Student: The target is a nucleotidyltransferase from unclassified Idiomarina, and its site is a patch of helices, loops and a short strand.

Target: MADLTKLLSKHREEIQQIVEKYNAKNVRVFGSVASITDVEGSDIDLLVETTPETTLFDIGAIKFELSEVLGVEVDVLTPNSLPLSFKKQVERAACSI

Starting minibinder: SIFDELAELSAKLKEVVEKRGSKPLEFGVEFFEKQIKIAEKEGFMSDEELKEMKEQAEKVINN

Co-folded model of the target and the binder:
Amino acid sequence: MADLTKLLSKHREEIQQIVEKYNAKNVRVFGSVASITDVEGSDIDLLVETTPETTLFDIGAIKFELSEVLGVEVDVLTPNSLPLSFKKQVERAACSI
Amino acid sequence: SIFDELAELSAKLKEVVEKRGSKPLEFGVEFFEKQIKIAEKEGFMSDEELKEMKEQAEKVINN
Repeated sequence: MADLTKLLSKHREEIQQIVEKYNAKNVRVFGSVASITDVEGSDIDLLVETTPETTLFDIGAIKFELSEVLGVEVDVLTPNSLPLSFKKQVERAACSI
Repeated sequence: SIFDELAELSAKLKEVVEKRGSKPLEFGVEFFEKQIKIAEKEGFMSDEELKEMKEQAEKVINN
């Protein structure tokens, strides 16, 4: 339950391959894994950068395949899916995996 | 309206998911539906972004 950072590191290459398969890039982690405390047992929150080829369907597919690989529920966000004020906070807190 | 059109596309996408049995596509359609609801309620997305969502869905349905 506690080793989400180690889980991400262990699967880093596979995570990158899945993200690239679905036309995205630059995977980062944020939220409880990247910073804080309040949400024990929470899902992993990932931020991916899109390309001109990336579709909304790609984002859902990434969520599914990463959840399968990691064995936990994964939420995937993109910069364009965030409200403007929240976008700044998330980008400051996000860390490359 | 564009939201009525997106809702119709969502229904067609669910039929495509049922026929193909693709879990990645199923999750893609789920994400698409969530974005429609957020955009309609919050006014978060521009007309251009909503048009792009429509085009993306149409490509999936027609292929």

How do they meet?

Tutor: Every structure and outcome here is a computed prediction rather than a measurement. The binder's second helix lies across the target's helix from Leu56 to Phe64, while binder Leu13, Val29, Phe32, Gln56, Ala57 and Val60 surround target Phe57.

Student: What does F27R+M53P do to the binder?

Tutor: It is predicted to be neutral, so the starting design stays. Arg27 keeps the ring's contacts with target Gly60, Lys63 and Phe64, plausibly through its hydrocarbon stem. Position 53 trades target Leu56 for Ser81 as the binder shifts.

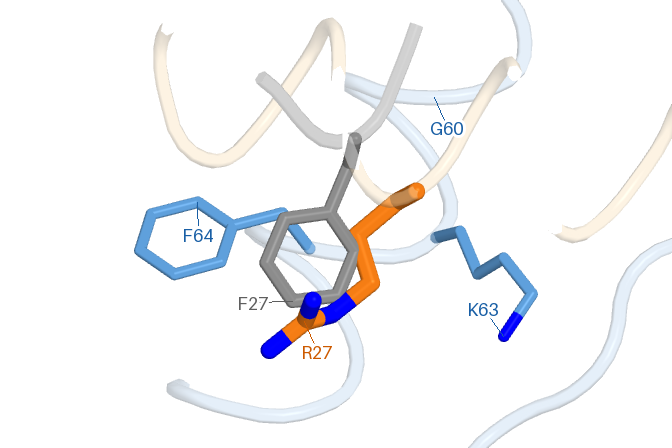
F27R near target Gly60, Lys63 and Phe64, with the old side chain gray, the new orange and target residues blue. These views use one predicted model apiece and draw its polar contacts as dashes; the text goes by what most predictions agree on, which may be fewer bonds.

Student: And P24G+F27M?

Tutor: That design comes out far behind in the prediction. Pro24 and Phe27 both rested against target Phe64, and now the binder cannot be placed reliably. Glycine may loosen the helix, though either substitution could be responsible.

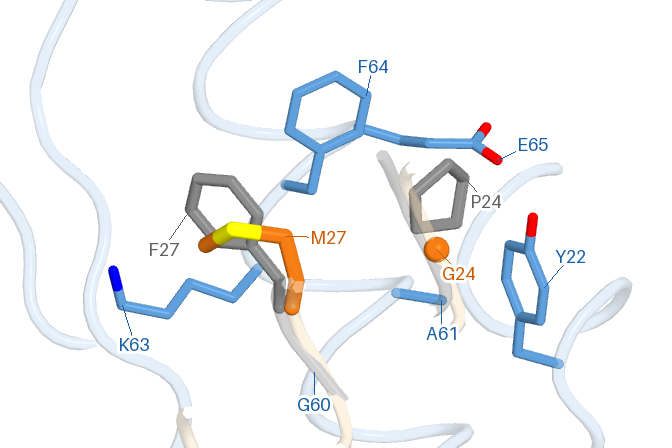
P24G+F27M near target Ala61, Lys63 and Phe64.

Student: What about L13R+F32Y?

Tutor: It is expected to hurt badly. Both original residues touched target Phe57, and no clear arrangement remains. A charge and a hydroxyl probably suit that oily environment poorly.

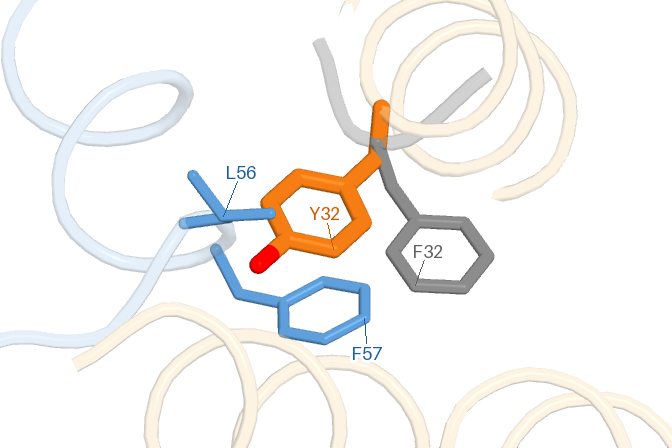
F32Y beside target Leu56 and Phe57.

Student: K23E+F32S?

Tutor: This is predicted to bind far more weakly, with its placement uncertain. Lys23 lay against target Phe64, and Phe32 against target Phe57. Serine cannot replace a ring's surface, but the charge reversal may also matter.

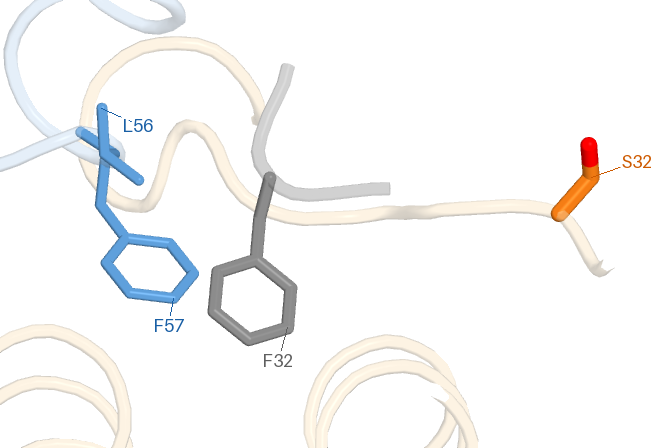
F32S with target Leu56 and Phe57.

Student: And L25Y+F32S?

Tutor: It is predicted to be strongly deleterious, again without a dependable complex. Leu25 only grazed target Phe57, so suspicion falls on the recurring loss of binder Phe32, although nothing isolates it.

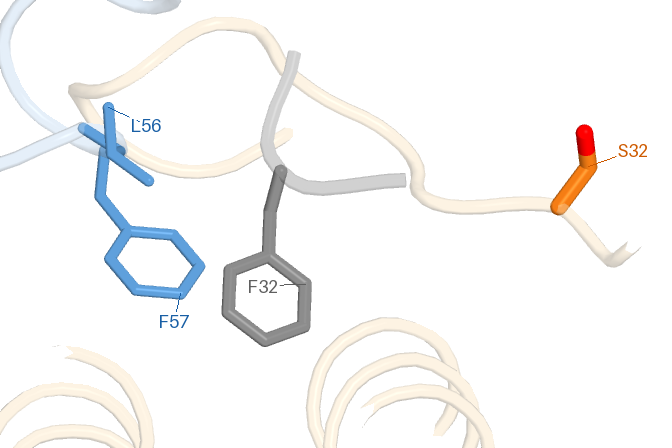
Target Leu56 and Phe57 around F32S.

Student: How does G28I+A57S fare?

Tutor: It is predicted to impair binding severely, leaving no trustworthy placement. Gly28 sat close to target Leu56, Phe57, Gly60 and Ala61, where isoleucine may not fit. Serine also adds polarity where the binder touched target Phe57.

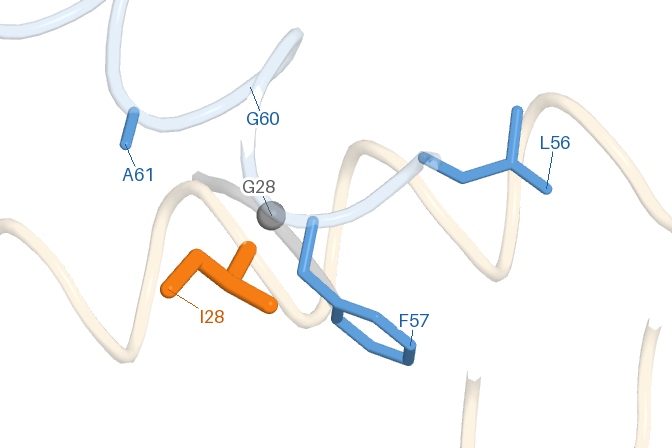
G28I facing target Leu56, Phe57, Gly60 and Ala61.

Student: What about K34R+M45L?

Tutor: This is predicted to bind far more tightly and becomes the best design so far. Neither original residue had a consistent target contact. Now Arg34 forms a salt bridge with target Asp75, pairing its broad, positive guanidinium group with a carboxylate, while Leu45 brushes target Asn80. The binder shifts, bringing its Phe31 to target Ser81 and its Phe32 to target Leu56. The bridge is a plausible cause, but the substitutions share the credit.

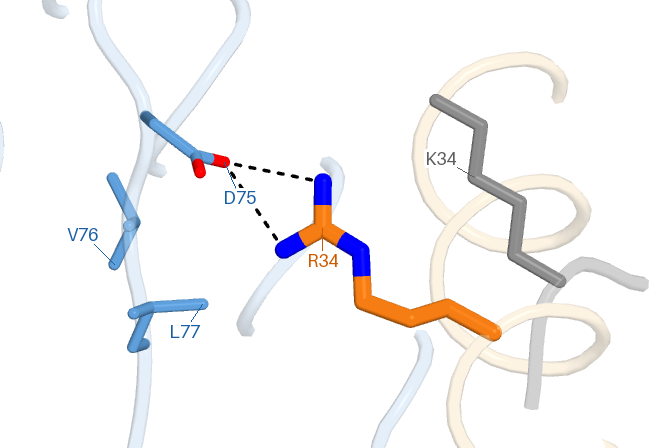
K34R near target Asp75, Val76 and Leu77.

Student: And adding K23R+P24M?

Tutor: That is expected to help, and both carry forward. As before, position 23 touches target Phe64, and position 24 touches target Ala61 and Phe64. Flexible methionine might fit that nonpolar surface better, but unchanged partners leave the gain unexplained.

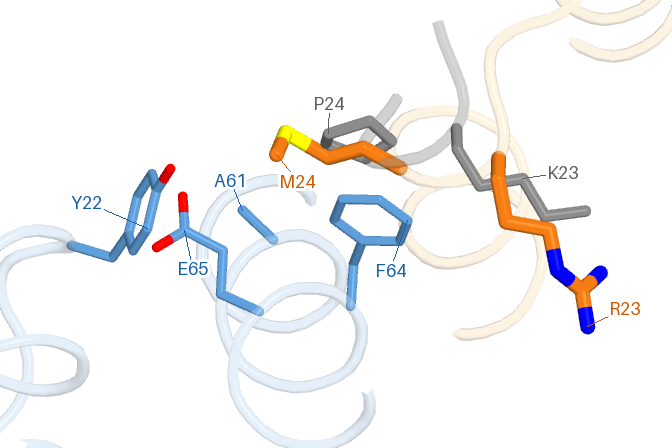
K23R+P24M beside target Ala61 and Phe64.

Student: Q35R+E42L?

Tutor: The prediction puts it far behind, without a convincing complex. Gln35 touched target Leu56 and hydrogen-bonded to the target's Asn80 backbone, a geometry that longer arginine may miss. Glu42 only skimmed target Pro83 and Leu84.

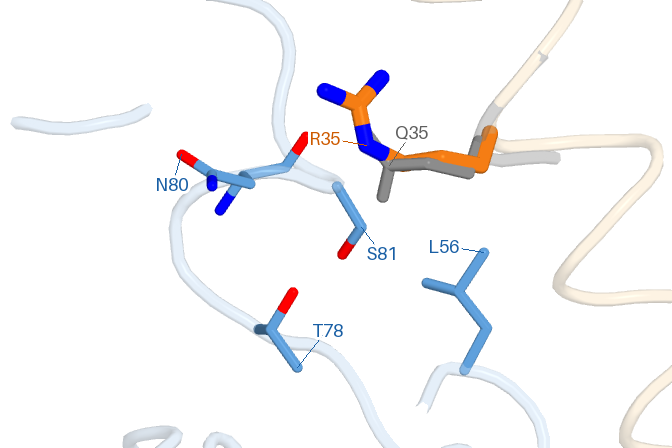
Q35R near target Leu56, Asn80 and Ser81.

Student: What does M24A+F31L do?

Tutor: It is predicted to impair binding greatly. Ala24 keeps methionine's partners, but where Phe31 reached target Leu56, Ile59, Thr78 and Ser81, leucine retains only Ile59. Binder Gln35 also loses its hydrogen bond.

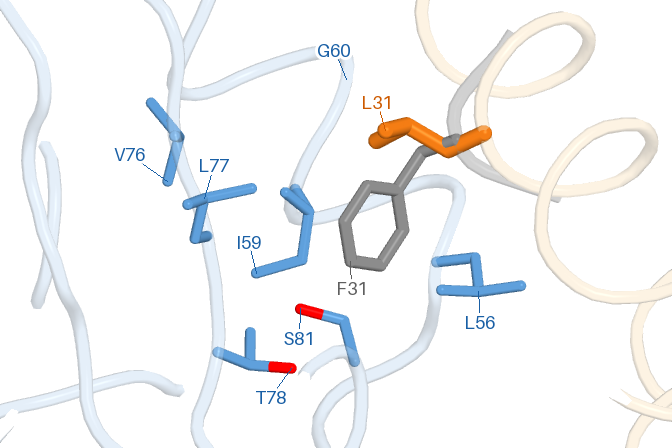
F31L among target Leu56, Ile59, Thr78 and Ser81.

Student: And F27A+F31V?

Tutor: It comes out about level in the prediction and is not kept. Ala27 retains only target Gly60, while Val31 holds target Leu56 and Ile59. New hydrogen bonds, from binder Arg34 to the target's Val76 backbone and binder Glu49 to target Asn80, may compensate. So a smaller residue at 31 is not always costly.

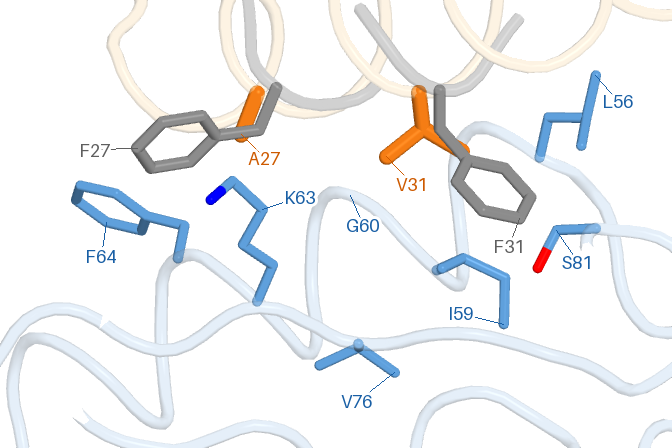
F27A+F31V near target Leu56, Ile59, Gly60 and Phe64.

Student: How about F27S+A57L?

Tutor: Much weaker binding is predicted, with no reliable arrangement. Phe27 covered target Gly60, Lys63 and Phe64, while binder Ala57 lightly touched target Phe57. Since a design with Ala27 is tolerated, serine's polarity or crowding by leucine seems likelier than ring loss alone.

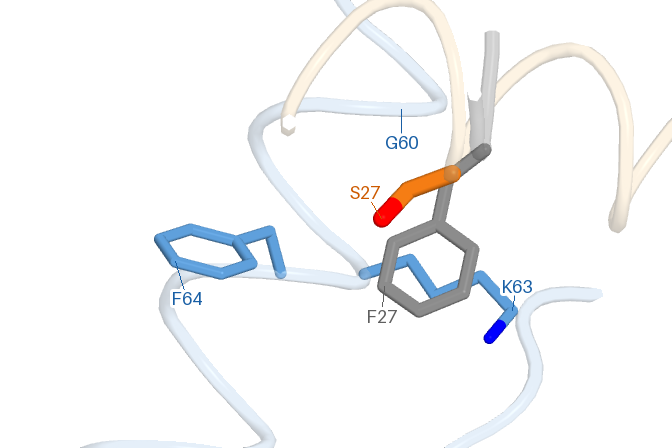
F27S beside target Gly60, Lys63 and Phe64.

Student: G28I+E42F?

Tutor: That is expected to hurt severely, and the binder's position becomes uncertain. Gly28 just reached target Leu56, Phe57 and Gly60, and Glu42 brushed target Pro83 and Leu84. Both designs containing Ile28 suffer, suggesting little room between the helices.

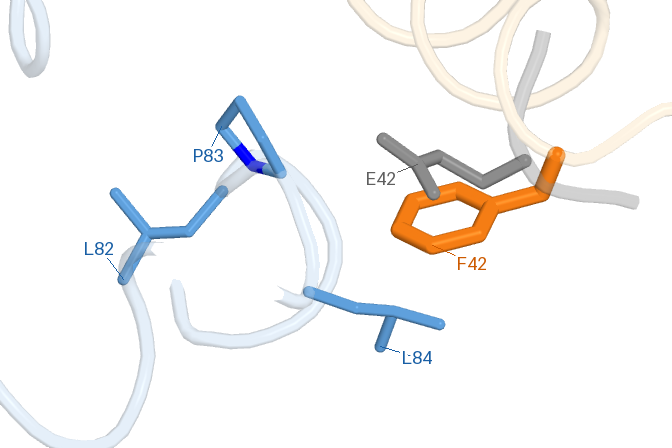
E42F near target Leu82, Pro83 and Leu84.

Student: What about F32Y+Q35L?

Tutor: It is predicted to be highly deleterious, yielding no credible placement. Tyrosine adds a hydroxyl where Phe32 met target Leu56 and Phe57, and leucine's side chain cannot make Gln35's hydrogen bond to target Asn80. Either could matter.

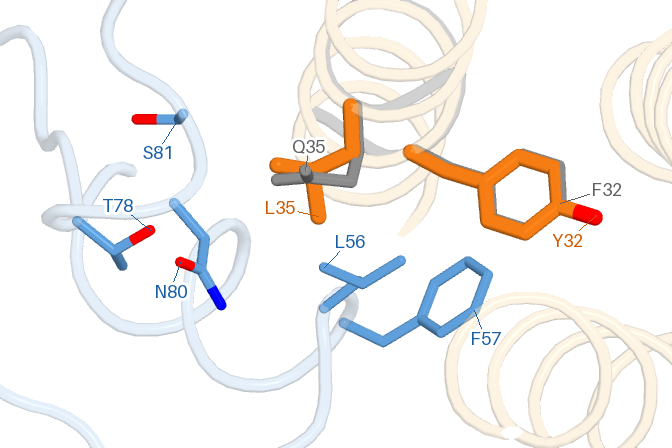
F32Y+Q35L with target Leu56, Phe57 and Asn80.

Student: And I36T+F44Q?

Tutor: This is predicted to improve binding, making it the best design so far. Phe44 leaned on target Asn80 and Leu84; glutamine keeps the Leu84 contact, and its amide hydrogen-bonds to the Asn80 backbone. Binder Phe31 also gains target Leu77. Position 36 has no lasting target contact either way, though it could contribute indirectly.

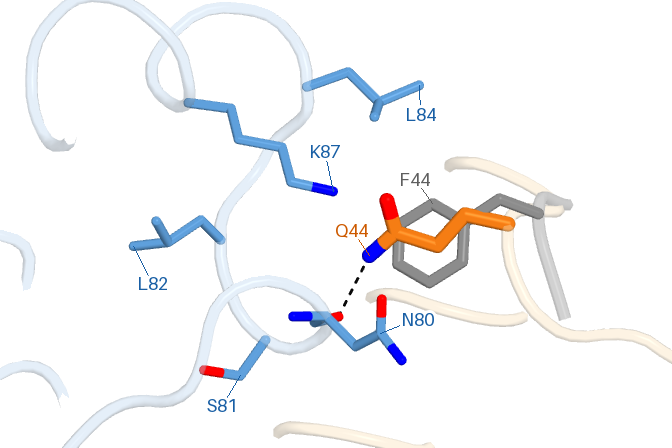
F44Q near target Asn80 and Leu84.

Student: What does Q35D+I38Q do?

Tutor: It falls far behind in the prediction. Shorter, charged Asp35 touches target Ser81 instead of Leu56 and Asn80, losing the hydrogen bond. Position 38 keeps target Pro83 but loses Ser81. Binder Leu13 and Phe32 also leave target Phe57, suggesting a wider disturbance.

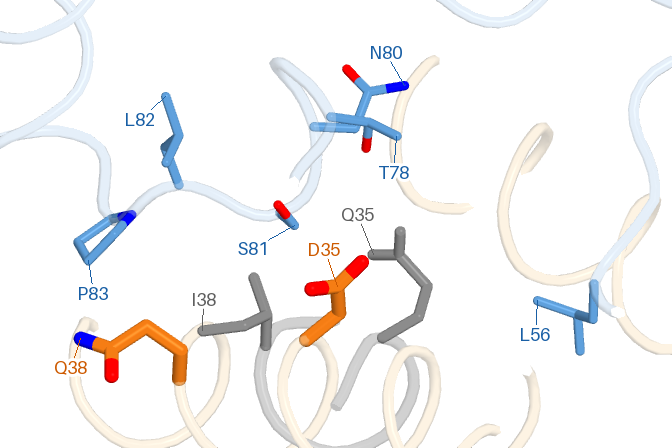
Q35D+I38Q beside target Leu56, Asn80, Ser81 and Pro83.

Student: And I38V+V60N?

Tutor: It is predicted to bind much more weakly. Val38 holds target Pro83 but not Ser81. Binder Asn60 exchanges valine's packing against target Phe57 for contact with target Leu56 and hydrogen bonds to both backbones. Binder Glu30 loses its salt bridge with target Lys63. The new bonds apparently cannot repay these losses.

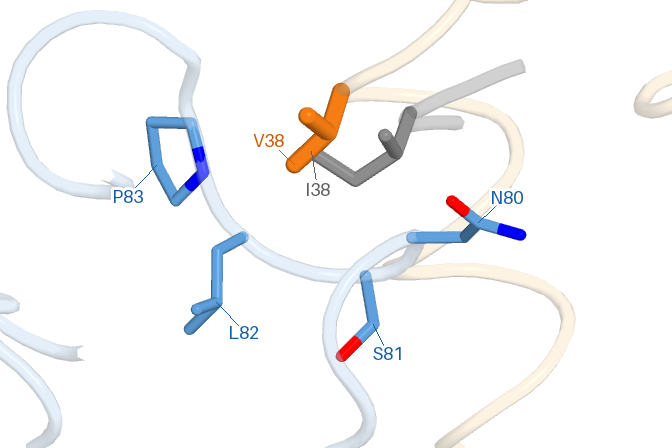
I38V near target Ser81 and Pro83.

Student: Which design is best overall?

Tutor: The one carrying K23R+P24M+K34R+I36T+F44Q+M45L. It has a confidently modelled interface and is predicted to bind far more tightly than the start.

Its sequence: SIFDELAELSAKLKEVVEKRGSRMLEFGVEFFERQTKIAEKEGQLSDEELKEMKEQAEKVINN

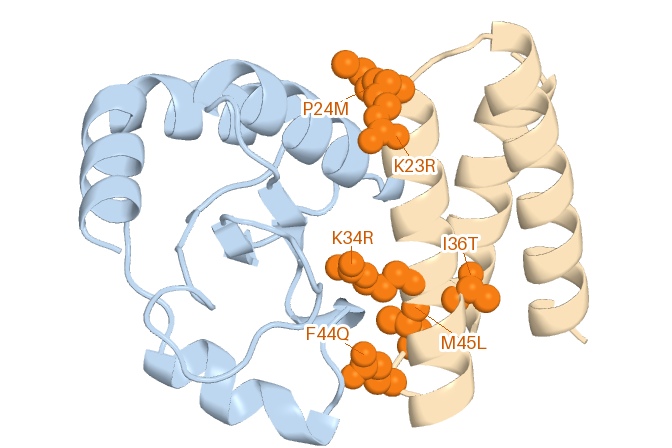
The final complex, with the target pale blue, the binder pale orange and substituted side chains as orange spheres.

Student: What does this target want from a binder?

Tutor: The predictions favor a nonpolar center with polar contacts around it, though paired substitutions leave individual roles tentative. Binder Leu13, Phe32, Met53 and Val60 cover the target's Leu56 and Phe57 patch. Binder Arg23, Met24 and Phe27 cover target Phe64, and binder Phe31 reaches target Ile59, with some latitude at 27 and 31.

Around that center, they favor arginine at binder position 34 for target Asp75, glutamines at 35 and 44 for the target's Asn80 backbone, and isoleucine at 38 for target Ser81 and Pro83. They argue against bulk at binder Gly28, replacing binder Gln35, and adding polar side chains around target Phe57.